# Editing a nanobody against TonB

The target was the energy transducer TonB from Rhodovastum atsumiense.

Target sequence: MPATTPIAAPAGPSQPQAAGTPAAPPHPPADYIGRIQARLLAVKRYPAEARARGEEGTVLLRFVLAADGEVLSARVIRSSGVTSLDTEGLAMIARAAPFPPLPDELRATPLALAVPVTFSLRSR

Starting nanobody, numbered sequentially rather than by an antibody scheme: DVQLVESGGGLVQPGGSLRLSCAASGDTSSIYMQGWYRQAPGKQRELVATIESDGEANYADSVKGRFTISRDNAKNTVYLQMNSLRPEDTAVYYCNAVSISSSLNMRFYWGQGTLVTVSS

The two are predicted to dock like this:
Amino acid sequence: MPATTPIAAPAGPSQPQAAGTPAAPPHPPADYIGRIQARLLAVKRYPAEARARGEEGTVLLRFVLAADGEVLSARVIRSSGVTSLDTEGLAMIARAAPFPPLPDELRATPLALAVPVTFSLRSR
Amino acid sequence: DVQLVESGGGLVQPGGSLRLSCAASGDTSSIYMQGWYRQAPGKQRELVATIESDGEANYADSVKGRFTISRDNAKNTVYLQMNSLRPEDTAVYYCNAVSISSSLNMRFYWGQGTLVTVSS
């Protein structure tokens, strides 16, 4: 499987931190990111039309999780250039939901994630 | 927006059957996936079954072989046939729909839930 690595992308505007100086928002623990990756990989499929046409690409997805792991929103923020691959990226999020609950240190606010999903016709 | 109304919940003995229905109304043309989730007291909501726009169905391991999801596109209604019910199937069952717009925004819609109680 091509590696699809969720990237914790705190939502755009700076947010207040308790310490007054904006440290980077806490990154999710590595084990939580790994659970997200596993859920997405388990539900990934190559759209038949894209495979038949030899189409490949990377779609960049943004999705927002509530504290209990419910998906609040998701969208494509950078197209792969292939509509069926972009739609599959969103479908993966739909099939993987709900995700595991957020770690305790992150439960005060929804967590935004930016996740690249790569579709390649190389051997698995 | 999409509105979802569940029905068909109730009390049933172990080994019995129930059929849940979920009628969708409103802007249903962009629905990509529909499904059923359940939440037992004190537990996280969990996936039960989904059906995608191409008809592909997926099931949680705990219900495979006992539950069947199906869709009637003419009625915009999704069904969950639940056979061989067990006490551990007791939960509030929620219908879900996921839309993907032409601008590639995804939205989740939920019904209010219908209670299924499996008890002797």

Every structure and every effect on binding described here was predicted by computer, not measured.

## Trial 1: Asn105Thr

Asn105, in the binder's CDR3, only grazed Ala74 and Arg75 on a target strand. With Asn105Thr, the variant came out behind in the prediction, so the starting sequence remained the working design. Threonine kept those faint contacts and brushed target Leu90, while binder Phe108 lost its packing against target Ala97. That loss may have outweighed the marginal new contact.

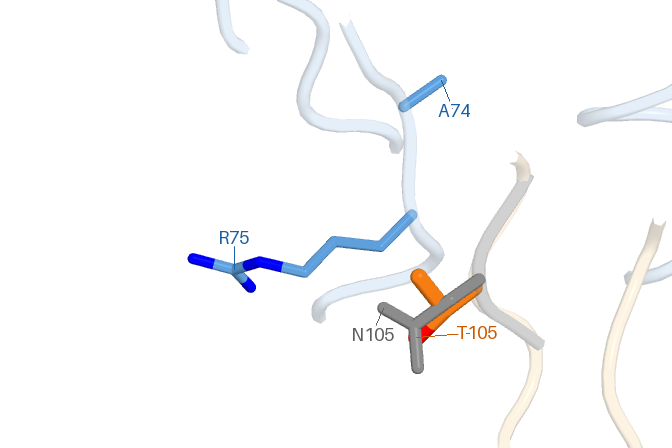
Asn105Thr, with the old side chain in gray, the new one in orange, and target Ala74 and Arg75 in blue. The close-ups each come from a single predicted structure, whose polar contacts are dashed; a bond that most other predictions lack is treated as absent in the text.

## Trial 2: Ala57Ile

Ala57Ile enlarged a CDR2 residue that had no consistent contact with the target. The prediction put it ahead, and it became the working design. Isoleucine made no lasting contact either, so the contacts did not explain the gain. Its β-branched side chain may have steadied the segment carrying binder Glu56, which paired with target Arg45.

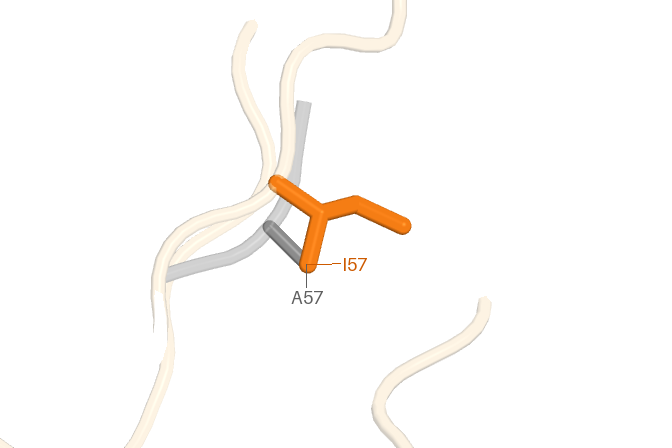
Ala57Ile, with no target residue close enough to be drawn.

## Trial 3: Met33Tyr/Glu52Pro/Leu104Lys

These edits spanned all three CDRs. Binder Met33 had rested on target Ala94, and Glu52 had formed salt bridges with target Arg45 and Arg95. Binder Leu104 had packed against target Val76 and Asp86, its backbone hydrogen-bonded to that of Val76.

The variant came out far behind in the prediction and could not be placed reliably on the target. Losing an acid between two arginines was one plausible cause, though proline's rigidity or either other edit could have contributed.

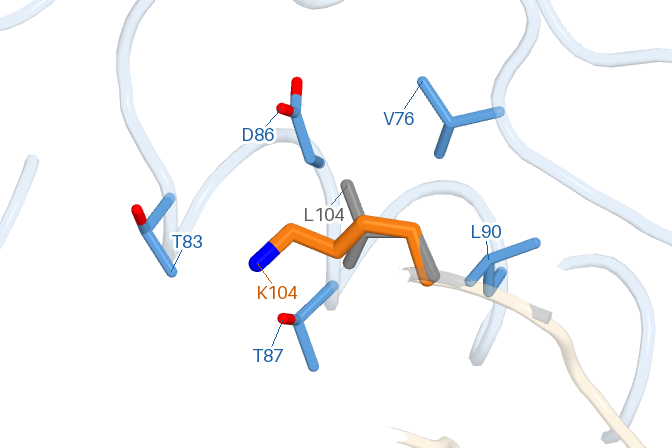
Leu104Lys beside target Val76, Thr83, Asp86, Thr87 and Leu90.

## Trial 4: Tyr32Phe/Leu104Thr

Tyr32, in CDR1, had lain against Ala91 on the target helix, and binder Leu104 against target Val76 and Asp86. Tyr32Phe/Leu104Thr fell behind the working design in the prediction.

Phenylalanine still met Ala91. Threonine kept the backbone bond to Val76 but lost leucine's packing, while binder Ser103 gained a hydrogen bond to target Thr87. The cost may have come from a more polar residue at 104 or the missing hydroxyl at 32.

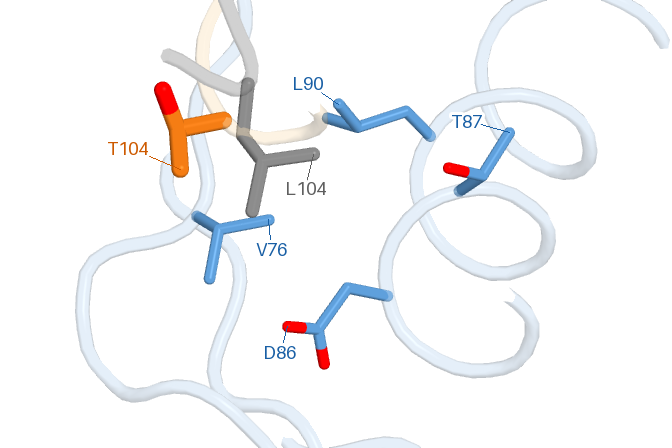
Leu104Thr near target Val76, Asp86, Thr87 and Leu90.

## Trial 5: Tyr32Trp/Glu52Val/Phe108Ala

Binder Tyr32 had touched target Ala91, Glu52 had paired with target Arg45 and Arg95, and Phe108 in CDR3 had covered target Val71 and Ala97. Replacing all three left the design far behind in the prediction, with no dependable binding arrangement. Valine cannot form salt bridges and alanine cannot fill a ring's space, so two separate patches probably suffered at once.

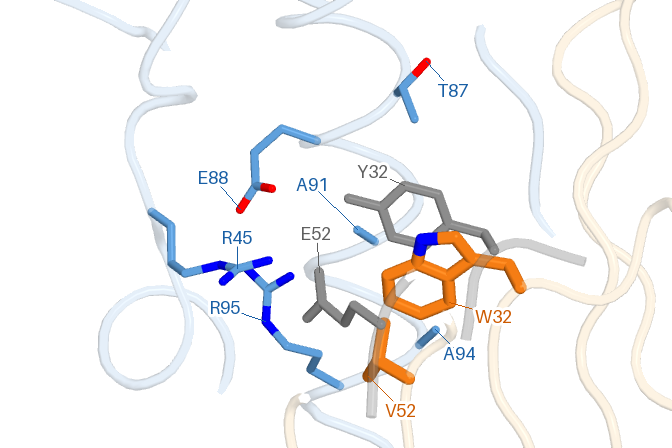
Tyr32Trp/Glu52Val with target residues including Arg45, Ala91 and Arg95.

## Trial 6: Met33Ile/Glu52Thr/Phe108Asp

This trial altered binder Met33, which had met target Ala94, along with the arginine partner Glu52 and the Phe108 ring over target Val71 and Ala97. The prediction placed the variant far behind. Its position on the target was too uncertain to read contacts from. Threonine removed the charge at 52, and aspartate at 108 may have been repelled by nearby target Glu70.

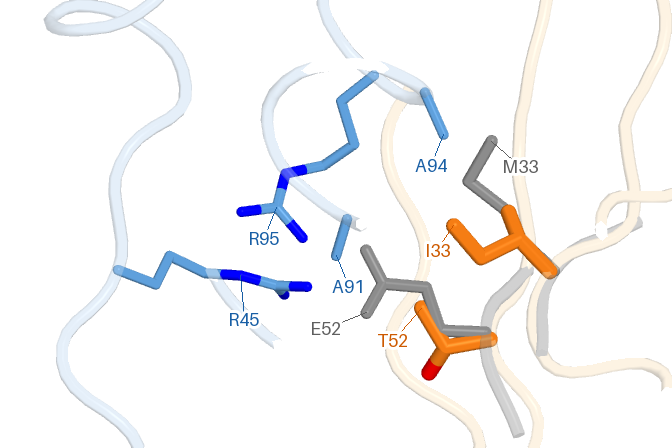
Met33Ile/Glu52Thr laid onto the earlier design's pose, near target Arg45, Ala91, Ala94 and Arg95.

## Trial 7: Phe108Arg

Phe108Arg exchanged the binder's ring against target Val71 and Ala97 for a long, positively charged side chain. It came out about level in the prediction and was not kept. Arginine formed a salt bridge with target Glu70, but the ring's packing disappeared, as did that between binder Met106 and target Ile93. The gain and losses apparently cancelled.

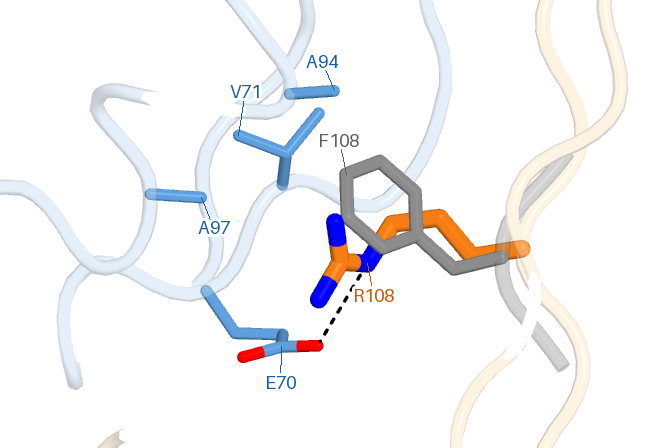
Phe108Arg among target Glu70, Val71, Ala94 and Ala97.

## Trial 8: Tyr32Phe/Ile100Tyr/Leu104Phe

Two aliphatic CDR3 residues became aromatic: Ile100, which had sat against target Leu90, and Leu104, against target Val76 and Asp86. Binder Tyr32, beside target Ala91, lost its hydroxyl. The combination landed far behind in the prediction, and no trustworthy complex emerged. Two new rings close together may have crowded the target helix.

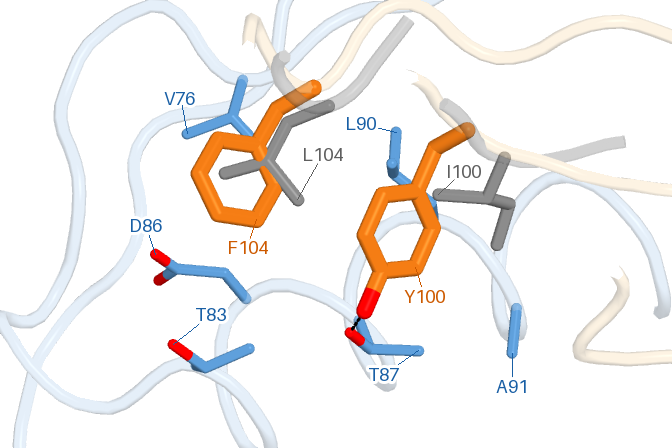
Ile100Tyr/Leu104Phe with target residues including Val76, Asp86, Thr87 and Leu90.

## Trial 9: Val98Ala/Asn105Thr/Phe108Arg

Val98Ala shortened a CDR3 residue that had only skimmed target Ala94. It was joined by Asn105Thr, next to target Ala74 and Arg75, and Phe108Arg, where the ring had covered target Val71 and Ala97. Together they came out ahead in the prediction, and all three entered the working design.

Ala98 and Thr105 touched the target only lightly. Arg108 paired with target Glu70 and now also hydrogen-bonded to the backbone of Ala94, while binder Trp110 gained packing and a hydrogen bond with Glu70. Neither Asn105Thr nor Phe108Arg had helped alone. A smaller residue at 98 perhaps gave arginine room to settle, but Val98Ala was never tested separately.

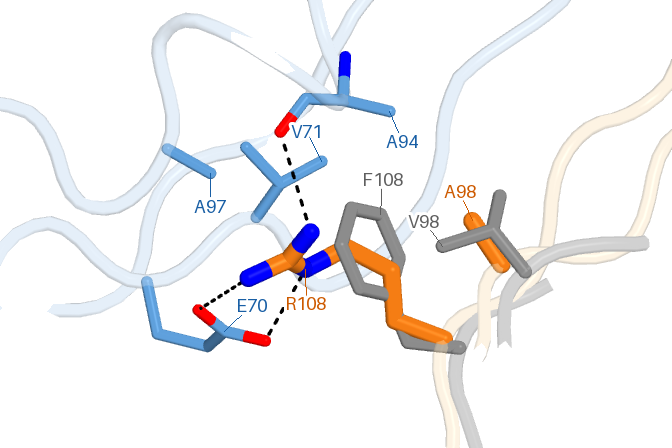
Val98Ala/Phe108Arg facing target Glu70, Val71, Ala94 and Ala97.

## Trial 10: Thr105Ile/Met106Gln/Arg108Asp

Binder Met106 had nestled among target Ala74, Leu90, Ile93 and Ala94, with a backbone hydrogen bond to Ala74. It was edited along with the loosely engaged Thr105 and with Arg108, the partner of target Glu70 and Ala94.

In the prediction, this variant dropped far behind and found no convincing placement. Glutamine probably suited the nonpolar pocket poorly, and aspartate would have set one acid against another.

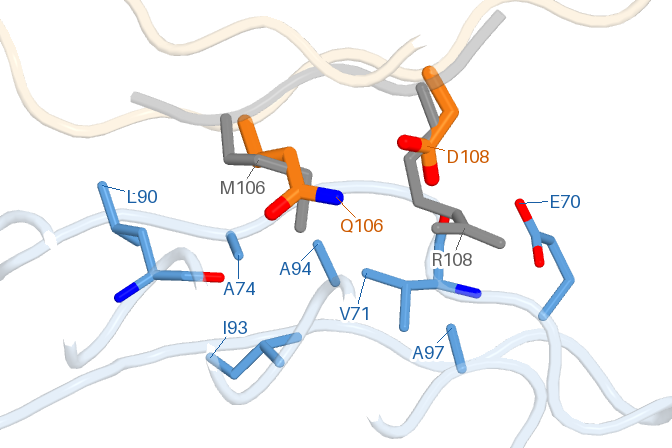
Met106Gln/Arg108Asp laid onto the earlier design's pose, with target residues including Glu70, Ala74, Leu90 and Ile93.

## Trial 11: Tyr32Leu/Glu52Val/Leu104Phe

In the working design, Tyr32 touched target Ala91 and hydrogen-bonded to target Arg95. Binder Glu52 bridged target Arg45 and Arg95, and binder Leu104 met target Val76 and Asp86. The three edits came out far behind in the prediction.

Phe104 kept leucine's contacts and added target Thr83 and Leu90. However, Leu32 retained only the Ala91 contact, and Val52 scarcely reached Arg95. Extra packing seemingly could not make up for the lost polar interactions with the arginines.

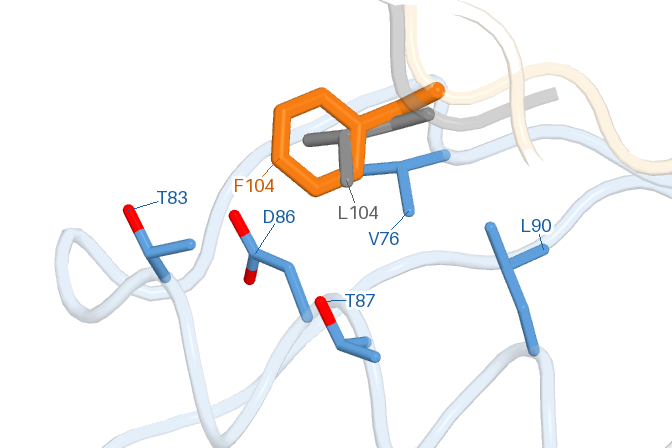
Leu104Phe beside target Val76, Thr83, Asp86, Thr87 and Leu90.

## Trial 12: Ile100Val/Arg108Lys

Binder Ile100 had leaned on target Thr87 and Leu90, while Arg108 had engaged target Glu70 and the Ala94 backbone. The conservative pair Ile100Val/Arg108Lys finished far behind in the prediction, without a well-defined complex. Lysine keeps the charge but lacks arginine's branched hydrogen-bonding group, so it may have been unable to serve both partners. Valine may also have thinned the packing against the helix.

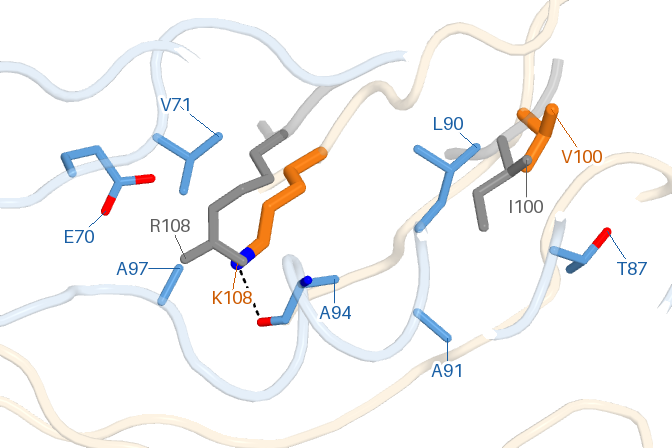
Ile100Val/Arg108Lys with target residues including Glu70, Thr87, Leu90 and Ala94.

## Trial 13: Met33Tyr/Ile100Val

Met33Tyr put a ring where the binder's methionine had met target Ala94 and Arg95, and Ile100Val shortened the side chain against target Thr87 and Leu90. The prediction left this design far behind.

Tyr33 kept methionine's partners, but Val100 lost Thr87. Although binder Tyr32 and Thr105 gained contacts, Met106 lost target Ile93 and Ala94, and framework Gln44 lost target Pro101. Either edit might have shifted the binder and loosened Met106 in its pocket.

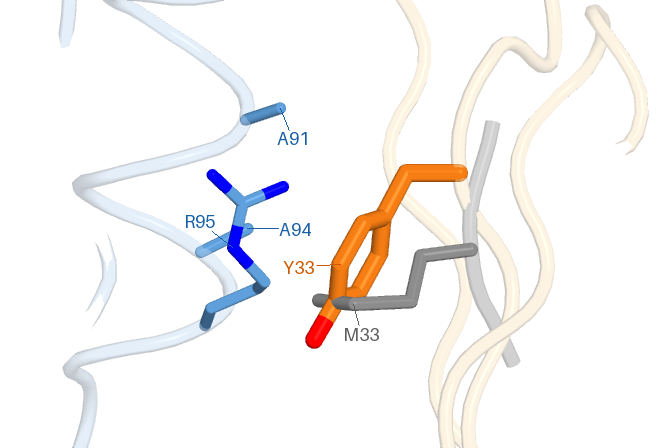
Met33Tyr against target Ala91, Ala94 and Arg95.

## Trial 14: Glu56Asp/Thr105Ile

Glu56, in CDR2, had both packed and formed a salt bridge with target Arg45, while binder Thr105 had brushed target Ala74, Arg75 and Leu90. Glu56Asp/Thr105Ile ran roughly even in the prediction, leaving the working design unchanged. Aspartate kept the salt bridge without the packing, and isoleucine settled against Arg75. These changes may have offset each other, or both may have mattered little.

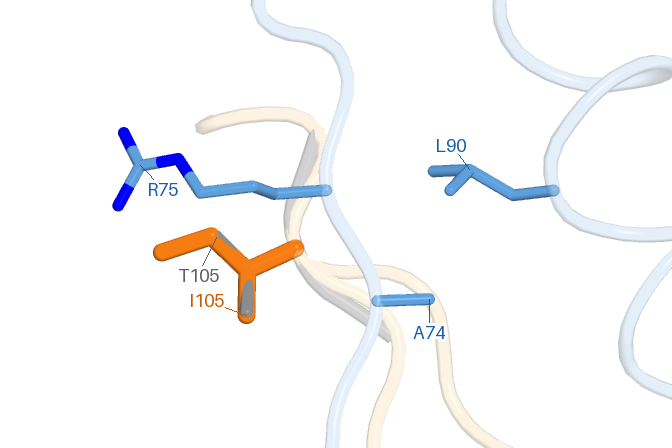
Thr105Ile next to target Ala74, Arg75 and Leu90.

## Trial 15: Ser99Leu/Leu104Val

In CDR3, Ser99 had made no persistent target contact, whereas Leu104 had packed against target Val76 and Asp86. Ser99Leu/Leu104Val came out ahead in the prediction, and both edits were carried forward.

Leu99 still lacked a steady partner, and Val104 kept only the backbone bond to Val76. Elsewhere, binder Ser103 gained a hydrogen bond to target Thr87, and binder Arg107 and Arg108 packed against target Ser73 and Ala97, respectively. The loop may have seated better as a whole. Threonine at 104 had given similar local contacts in trial 4, so the difference could lie in valine's nonpolar character or in the accompanying edits.

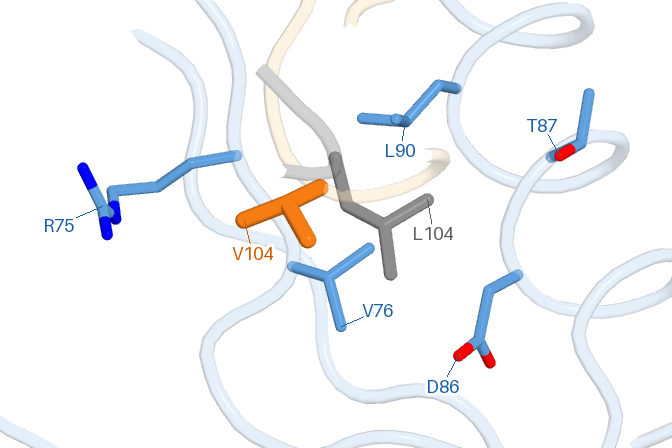
Leu104Val near target Arg75, Val76, Asp86, Thr87 and Leu90.

## Trial 16: Glu56Trp/Asn96Arg

Binder Glu56 had paired with target Arg45, and Asn96, at the base of CDR3, had lacked any regular target contact. With Glu56Trp/Asn96Arg, the design fell far behind in the prediction.

Tryptophan lay against target Arg45 and Arg95, binder Asp54 took up a salt bridge with Arg45, and Arg96 grazed target Glu70, Ala94 and Ala97. Binder Arg108 switched its hydrogen bond from the backbone of Ala94 to that of target Val71 and lost Ala97, while binder Arg107 lost target Ser73. Removing the acid at 56, crowding Arg108 with another positive charge, or both may have been responsible.

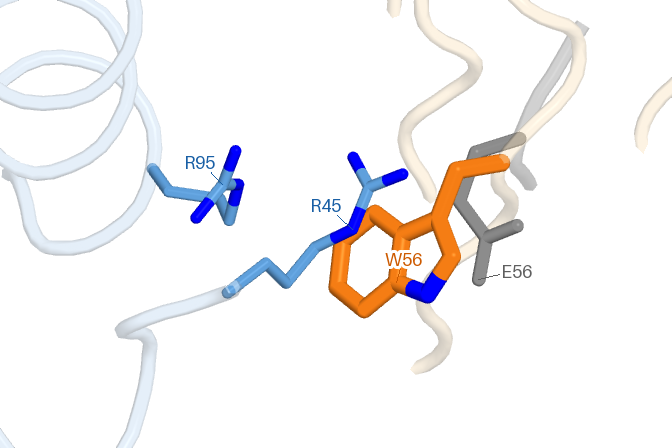
Glu56Trp beside target Arg45 and Arg95.

## The resulting design

The best design overall came from trial 15 and stood far ahead of the start in the prediction, with a confidently modelled interface. It carried Ala57Ile/Val98Ala/Ser99Leu/Leu104Val/Asn105Thr/Phe108Arg.

Final sequence: DVQLVESGGGLVQPGGSLRLSCAASGDTSSIYMQGWYRQAPGKQRELVATIESDGEINYADSVKGRFTISRDNAKNTVYLQMNSLRPEDTAVYYCNAALISSSVTMRRYWGQGTLVTVSS

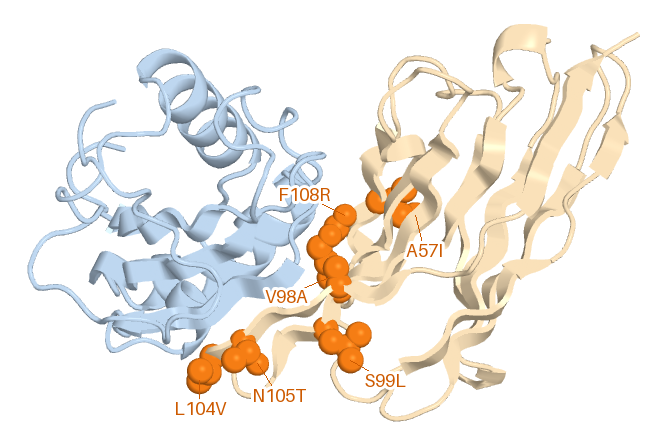
The whole final complex, with the target in pale blue, the binder in pale orange and the side chains that differ from the start as orange spheres.

## What this target wants from a binder

The predictions favored a CDR3 whose backbone paired with target Val76 and Ala74 through positions 104 and 106, with Met106 tucked between strand and helix and Ile100 against the helix. Valine or leucine suited 104. Arginine at 108, reaching target Glu70 and the Ala94 backbone, was favored in the company of binder Ala98 and Thr105.

Beyond CDR3, they favored acids at binder positions 52 and 56 facing target Arg45, with Glu52 also reaching target Arg95, and Tyr32 and Met33 lying along the helix. Framework Tyr37, Gln44 and Trp110 added contacts with target loops, and Ile57 helped without any steady contact.

Changes to avoid, on these predictions, included removing either acid, making 106 polar, shortening Ile100, and placing a ring at 33 or aspartate at 108. Each was tried only alongside other edits, so its individual cost remained uncertain.